# Mutations of a nanobody against a gammaproteobacterial tautomerase

The target is a tautomerase enzyme from Gammaproteobacteria, possibly one domain of it. The binder is a nanobody of 120 residues. Both chains are numbered sequentially from the first residue shown.

Target sequence: MPFTRIALSKERFETVHAKISIILQQCLEEHFDVPTEDCFQMFDIFEPQQIKFNSYYPNLTQGRSESGILFHIFAGKTRSHAQKRALYRALNQRLTHEITISAEDIMVIIQFNNVEDWSFSSGLSAKDL

Starting design: EVQLVESGGGLVQAGGSLRLSCAASGFSVSSEVMTWYRQAPGKEREWVAAIDTLGRTNYADSVKGRFTISRDNSKNTVYLQMNSLKPEDTAVYYCNVLIPTGPVRGRDYWGQGTQVTVSS

A model of the two together, with the target as the first chain:
Amino acid sequence: MPFTRIALSKERFETVHAKISIILQQCLEEHFDVPTEDCFQMFDIFEPQQIKFNSYYPNLTQGRSESGILFHIFAGKTRSHAQKRALYRALNQRLTHEITISAEDIMVIIQFNNVEDWSFSSGLSAKDL
Amino acid sequence: EVQLVESGGGLVQAGGSLRLSCAASGFSVSSEVMTWYRQAPGKEREWVAAIDTLGRTNYADSVKGRFTISRDNSKNTVYLQMNSLKPEDTAVYYCNVLIPTGPVRGRDYWGQGTQVTVSS
């Protein structure tokens, strides 16, 4: 059920979008209680001027660059803090190792709601399926 | 068939140098992020270095400034130049690639590894 928006630069999208998709899905399946093939991902491509992130918050040493990635994850069922921590760590480790990105350039925000807040298609509530 | 074959390992004195090679077949090294890992006896496999499709590189802190990853697209080969070697660099070195098999699916491929032994 999770839906993820992935905000990134055009250059990142053109070079590594397939790897980002694979890594994200594997991390969700392994750490976030996501069934195999339960996948909704959308890439949002931004120019550097469209992104106004604080460079050093909360305690960054190298700082954020124009090549940063934001993962905005929506889920209709809550997860524990332990599951969220595992997801953050795995996603950061996999990406920093596999797509040549700084650990400080990866941001994750998770937003939980309820099954009744989703209509996947046809005007039907996900709760009624 | 995707295959990775590492070579160039051996015994070397501390402070010495080695160049590892990873010969790839079944895909183009220019089209994928290529990665080196290493594994010492009794330890978990450790990430060492990566090179992306644009030639950008990243290194583990423990090897930064001493190791250089590169590739030669005409030979479909990735290299790891290891300088100023230390006894703690002793390990089997593996190259790795993650190949997409579907929109959100991929398969990791590993070589057989090449042994590097650094004596004091």

The site combines helical residues between E11 and E29, a short helical stretch at T96, H97 and E98, and loop residues around T36 to C39, S67 and I99 to I101. It offers charged groups (E11, R12, K19, E29, E37, E98) beside less polar ones (I22, C39). In the starting design, CDR1 of the nanobody places E32 in a salt bridge with target K19, and V33 against K19 and E98. Framework W47 lies on H97 and hydrogen-bonds to its backbone. In CDR2, D52 hydrogen-bonds to T100, L54 sits on E11 and T15, R56 pairs with E11, and N58 hydrogen-bonds to the backbone of T96. In CDR3, L98 and P100 meet I22, V104 covers Q25 and C39, and R105 pairs with E29.

All structures and binding effects described here come from computation, not from measurement. Each mutant is compared with the reference, which is the best design so far; the first reference is the starting design.

(1) The first mutant carries V33I in CDR1. V33 contacts target K19 and E98. The mutation is predicted to destabilize the complex strongly, so the reference is unchanged. The model does not place I33 reliably, so no new contacts can be read. Isoleucine is as nonpolar as valine but larger, and the extra bulk may be hard to fit here.

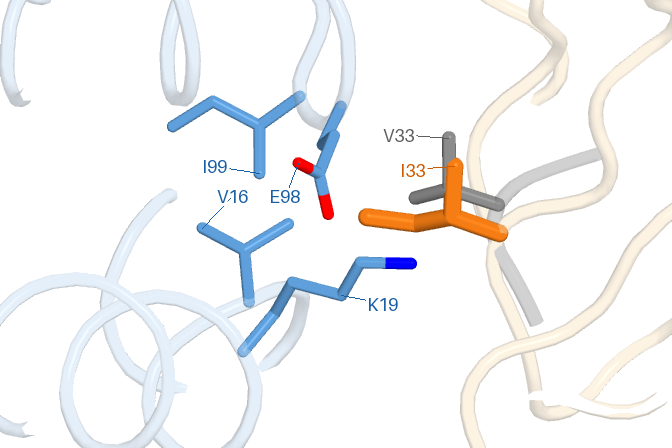
Close-up of V33I with target residues V16, K19, E98 and I99; the old side chain is gray, the new one orange and the target blue. The close-ups each come from a single predicted structure, whose polar contacts are dashed; the discussion ignores those that don't recur across predictions.

(2) The next mutation is V104L in CDR3, where V104 rests on target Q25 and C39. This mutant, too, is predicted to be strongly destabilized, and the reference stays as it is. The position of L104 is uncertain in the model. Leucine keeps the nonpolar character and adds a little size, so the contacts offer no clear explanation.

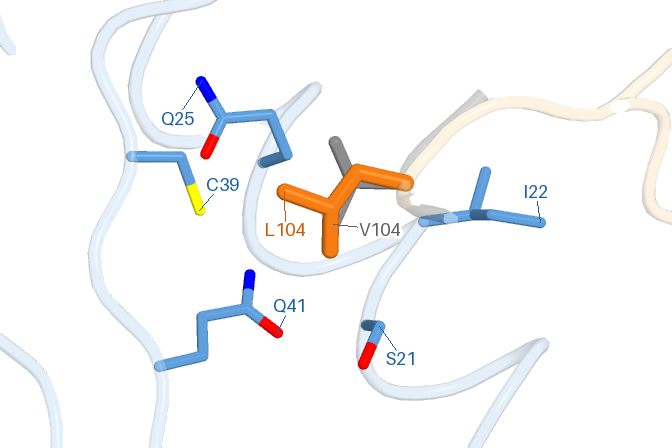
Close-up of V104L with target residues S21, I22, Q25, C39 and Q41.

(3) P100A shortens a CDR3 side chain that lies against target I22. The mutant is predicted to stabilize the complex and becomes the new reference. A100 keeps only a slight contact with I22, so the gain does not come from added contact. Alanine restrains the backbone less than proline does, which may let the loop settle better.

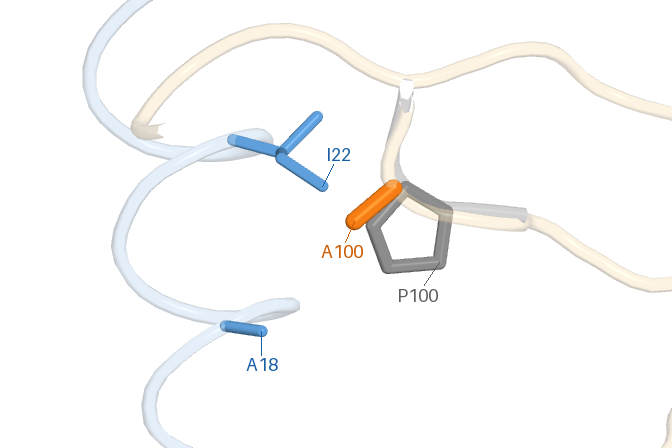
Close-up of P100A with target residues A18 and I22.

(4) T35Y/P103D changes CDR1 and CDR3 together. In the reference, T35 lightly touches target H97 and P103 lightly touches S21. The double mutant is predicted to destabilize the complex by a large margin, and the P100A design remains the reference. Neither new side chain has a trustworthy position. Tyrosine adds much bulk and aspartate adds a negative charge, but the pair cannot show which mutation does the harm.

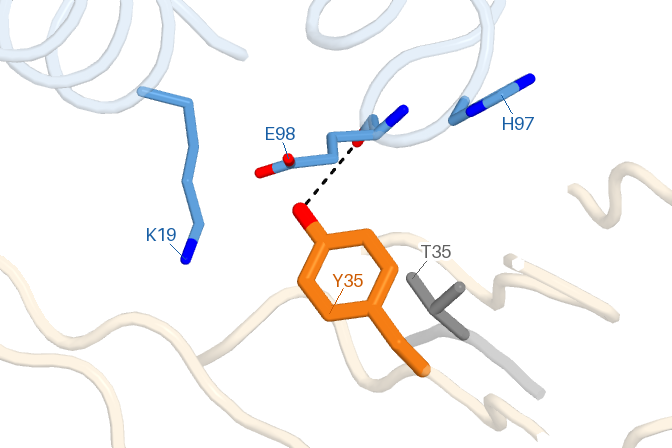
Close-up of T35Y, from the double mutant, with target residues K19, H97 and E98.

(5) V33Q returns to CDR1, where V33 now contacts target K19. A strong destabilization is predicted, and the mutation is not kept. Q33 has no dependable placement in the model. Glutamine is both longer and more polar than valine; as with isoleucine at this position, added size is a plausible problem.

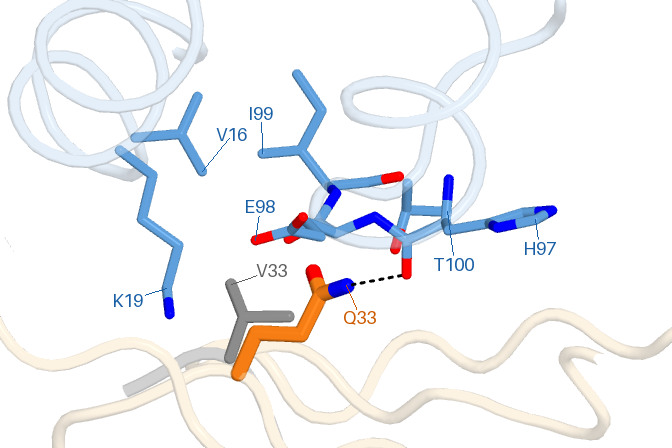
Close-up of V33Q with target residues V16, K19, H97, E98, I99 and T100.

(6) A50V enlarges a CDR2 side chain that only grazes target H97 and T100. The predicted stability of the complex is essentially unchanged, and the reference is retained. V50 gains fuller contact with H97, E98 and T100, but neighboring N58 loses its hydrogen bond to the backbone of T96 and its contact with T100. The larger side chain's gain may be offset by what N58 gives up.

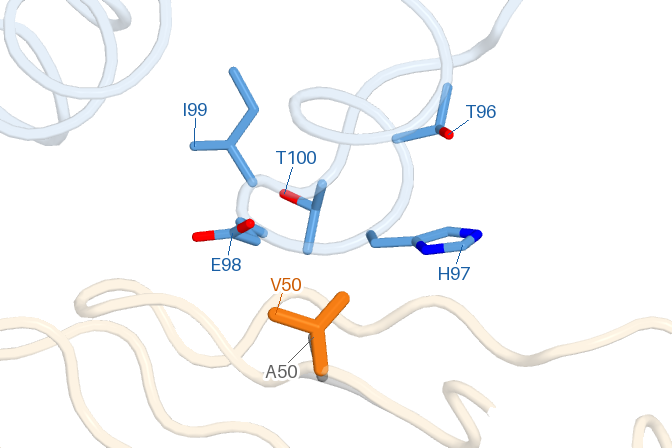
Close-up of A50V with target residues T96, H97, E98, I99 and T100.

(7) V104T replaces the CDR3 valine on target Q25 and C39 with a side chain of similar size. It is predicted to destabilize the complex, and the reference does not change. T104 still covers Q25 and C39, and the backbone of P103 gains a hydrogen bond to S21, while E32 loses its salt bridge with K19. Threonine's added polarity may suit this contact less well.

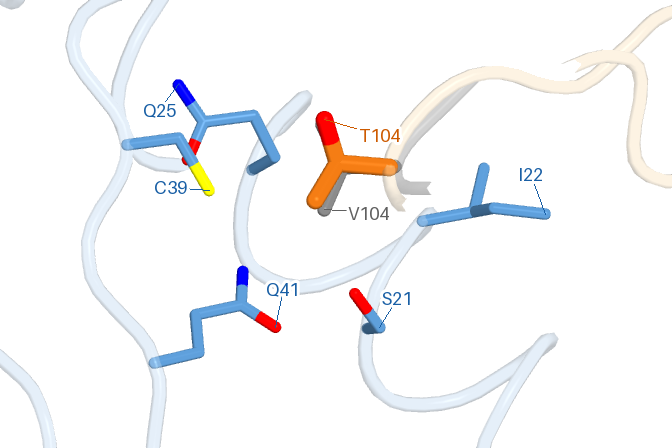
Close-up of V104T with target residues S21, I22, Q25, C39 and Q41.

(8) V33I/V104T joins two mutations already seen singly. In the reference, V33 lies on target K19, and V104 on Q25 and C39. The double mutant is predicted to be strongly destabilizing and is set aside. Neither new residue is placed with confidence. V33I alone has a similarly large predicted cost, though in the starting design, so it may account for much of this result; the combination does not divide the effect.

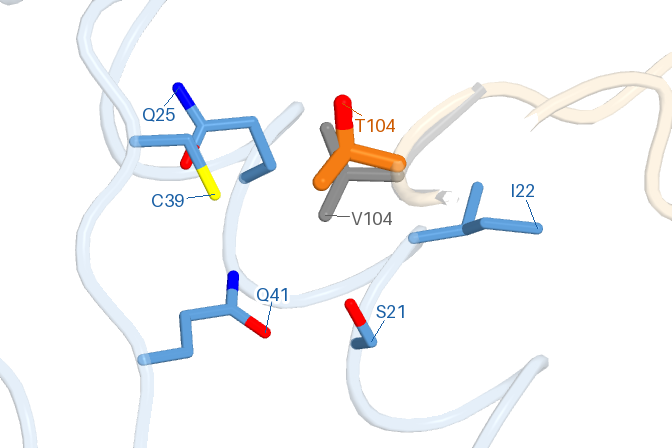
Close-up of V104T, from the double mutant, with target residues S21, I22, Q25, C39 and Q41.

(9) L98M alters a CDR3 residue whose backbone hydrogen-bonds to target K19 and whose side chain lies on I22. No real change in stability is predicted, and the reference stays in place. M98 keeps both interactions and adds contact with K19. Methionine is also nonpolar and of similar size, which fits the neutral result.

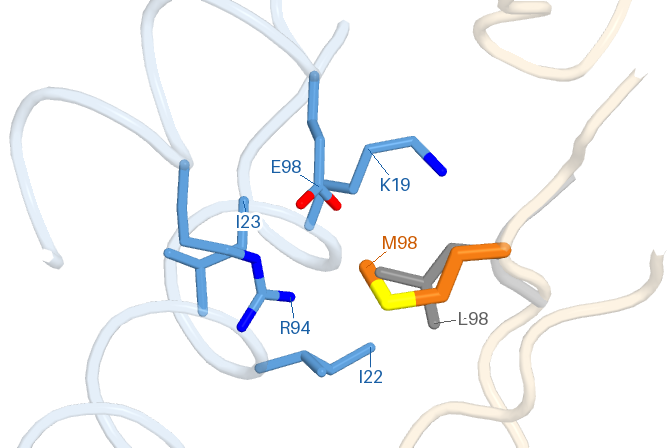
Close-up of L98M with target residues K19, I22, I23, R94 and E98.

(10) I51Q puts a polar side chain in CDR2, where I51 just reaches target T100. The mutant is predicted to stabilize the complex, and the reference now carries P100A and I51Q. Q51 itself touches T100 no more than I51 does. The visible gains are nearby: N58 hydrogen-bonds to the backbone of I101, and L98 contacts K19. These may contribute, but the contacts do not show how the mutation brings them about.

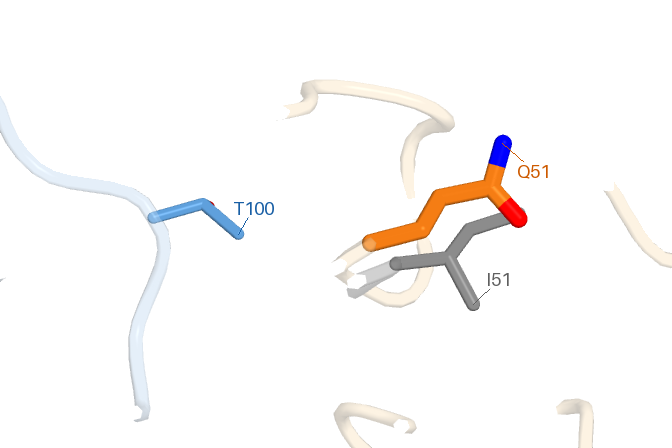
Close-up of I51Q with target residue T100.

(11) R56H acts on a CDR2 arginine that forms a salt bridge with target E11 but also sits near the like charge of R12. The predicted stability stays about the same, and R56 is kept. H56 makes only slight contact with E11 and T100, and L98 loses its contact with K19. Histidine is usually less charged than arginine, so a weaker attraction to E11 may be balanced by less repulsion from R12.

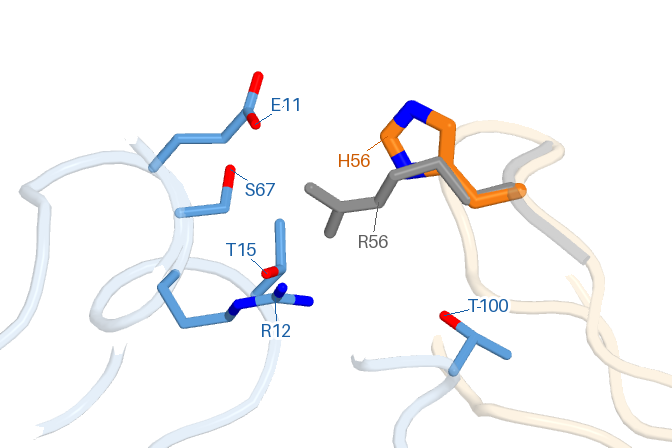
Close-up of R56H with target residues E11, R12, T15, S67 and T100.

(12) T35I replaces the CDR1 threonine that brushes target H97. This mutant is predicted to stabilize the complex, and its mutation joins P100A and I51Q in the reference. I35 now lies against E98. Isoleucine is larger and less polar than threonine, so it may fill the space beside the nonpolar part of the glutamate side chain.

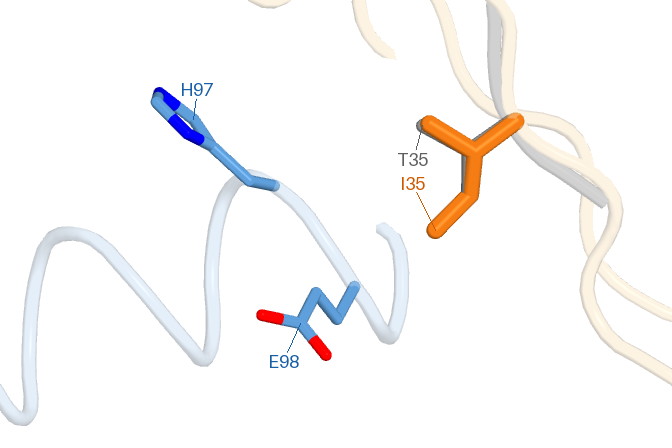
Close-up of T35I with target residues H97 and E98.

(13) T53S trims a CDR2 side chain that makes slight contact with target T15. The complex is predicted to be neither clearly stabilized nor destabilized, and T53 remains in the reference. S53 touches T15 just as lightly. Serine keeps the hydroxyl group and loses only a methyl group, a small change at a marginal contact.

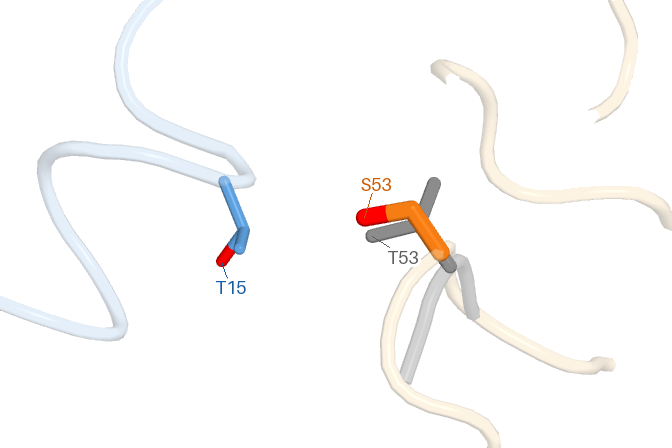
Close-up of T53S with target residue T15.

(14) V104R brings a long, positively charged side chain to the CDR3 position that covers target Q25 and C39. It is predicted to destabilize the complex, so V104 stays. R104 still meets Q25 but exchanges C39 for Q41. A charged group in place of a nonpolar one may be a poor match for the surface around C39.

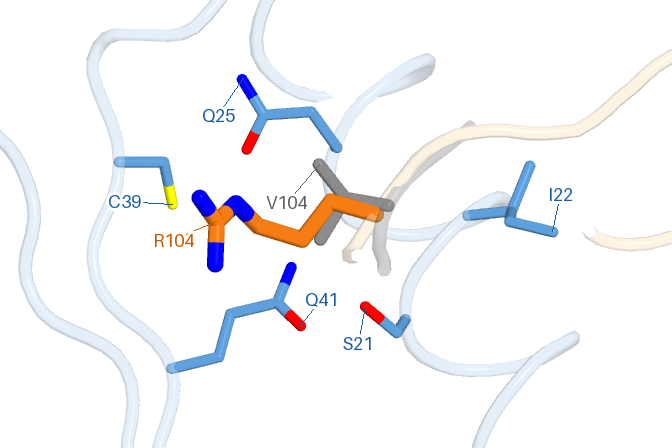
Close-up of V104R with target residues S21, I22, Q25, C39 and Q41.

(15) D52N removes the negative charge from a CDR2 residue that hydrogen-bonds to target T100 and lies against it. The mutant is predicted to destabilize the complex strongly, and the reference keeps D52. N52 retains the hydrogen bond but not the closer contact, and N58 loses its hydrogen bond to the backbone of I101. Asparagine is nearly the same size as aspartate, so the lost charge may matter, although the contacts do not fully explain so large an effect.

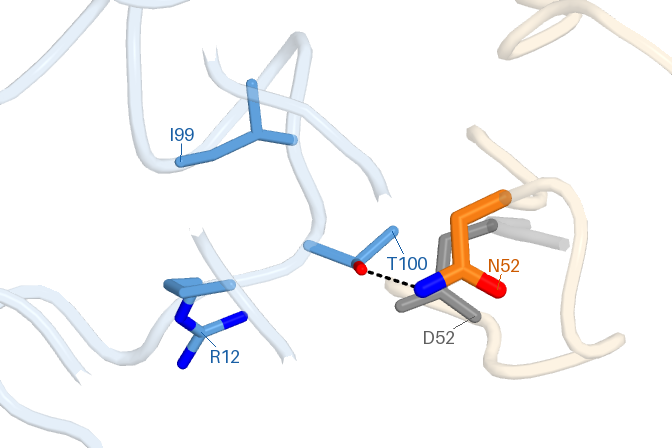
Close-up of D52N with target residues R12, I99 and T100.

(16) R105W exchanges a CDR3 arginine for a large aromatic residue. In the reference model, R105 only skims target I22 and T36, without the salt bridge to E29 seen in the starting design. A large destabilization is predicted, and R105 is retained. W105 lies against E37. Tryptophan has no positive charge to offer this acidic residue, which may be part of the cost.

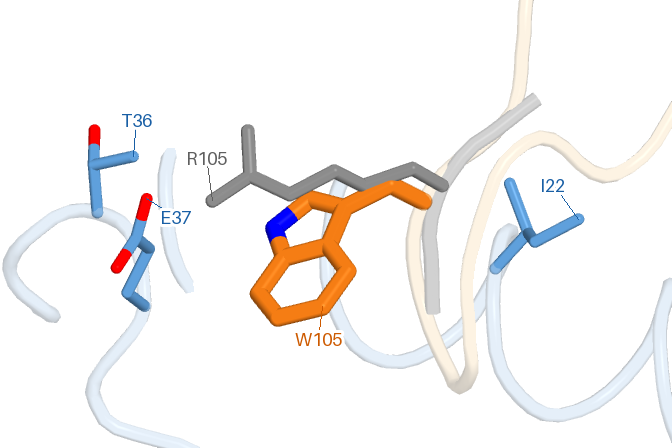
Close-up of R105W with target residues I22, T36 and E37.

(17) T53S/V104W pairs a CDR2 mutation with one in CDR3. T53 lightly touches target T15, and V104 covers Q25 and C39. The double mutant is predicted to stabilize the complex and becomes the reference. S53 still grazes T15, while W104 spans Q25, E37 and C39, and the backbone of P103 hydrogen-bonds to S21. Because T53S alone is predicted to be neutral in the same reference, the gain probably comes mainly from V104W, whose broad aromatic side chain covers more of the target.

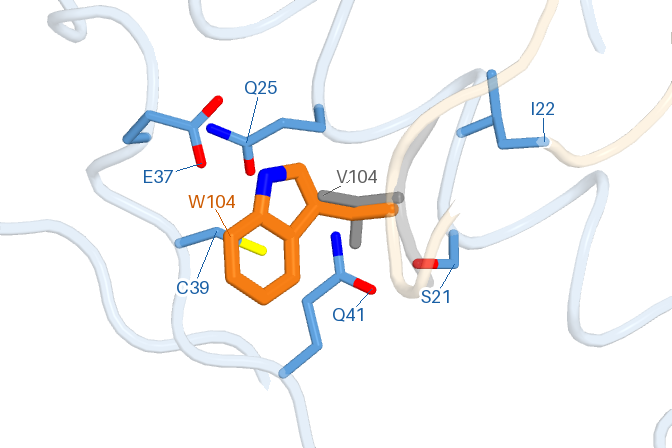
Close-up of V104W, from the double mutant, with target residues S21, I22, Q25, E37, C39 and Q41.

This last mutant is the best design overall. It carries T35I, I51Q, T53S, P100A and V104W, and is predicted to bind far more strongly than the starting design. Its interface is modelled with confidence, and R105 forms salt bridges with target E29 and E37.

Final design: EVQLVESGGGLVQAGGSLRLSCAASGFSVSSEVMIWYRQAPGKEREWVAAQDSLGRTNYADSVKGRFTISRDNSKNTVYLQMNSLKPEDTAVYYCNVLIATGPWRGRDYWGQGTQVTVSS

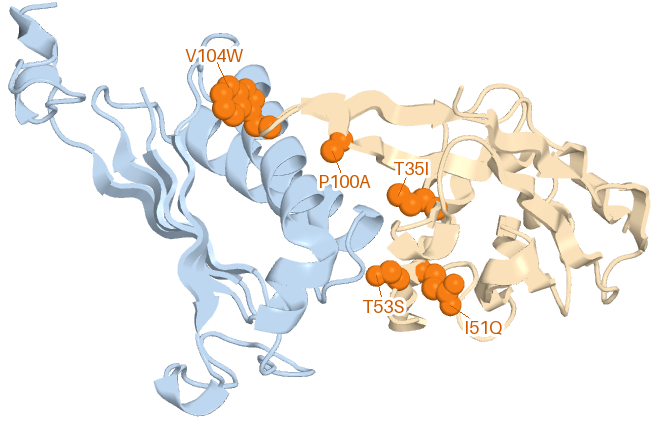
The whole final complex, with the target in pale blue, the binder in pale orange and the side chains that differ from the start as orange spheres.

Taken together, the predictions favor a binder that fits the helical surface closely and answers its charges. Position 33 calls for a compact nonpolar side chain: valine is preferred to both isoleucine and glutamine. Position 35 gains from isoleucine against E98; tyrosine appears only beside P103D, so its own effect is unknown. Position 104, facing Q25 and C39, favors tryptophan, although that result includes T53S. Being nonpolar is not enough there, since leucine fares much worse than valine; threonine and arginine are also disfavored.

Charge matters at two other positions. Aspartate is strongly preferred to asparagine at 52, near T100, and arginine to tryptophan at 105, near E29 and E37. At 56, by contrast, histidine does about as well as arginine, so the salt bridge with E11 does not appear essential. Alanine is favored over proline at 100, and glutamine over isoleucine at 51, though neither gains much direct contact. Positions 50, 53 and 98 tolerate the single mutations tried there. E32, W47, L54 and N58 also make modelled contacts, but they are never mutated, so their importance remains untested. The main things to avoid are extra bulk at 33, loss of charge at 52 or 105, and a polar or charged side chain at 104.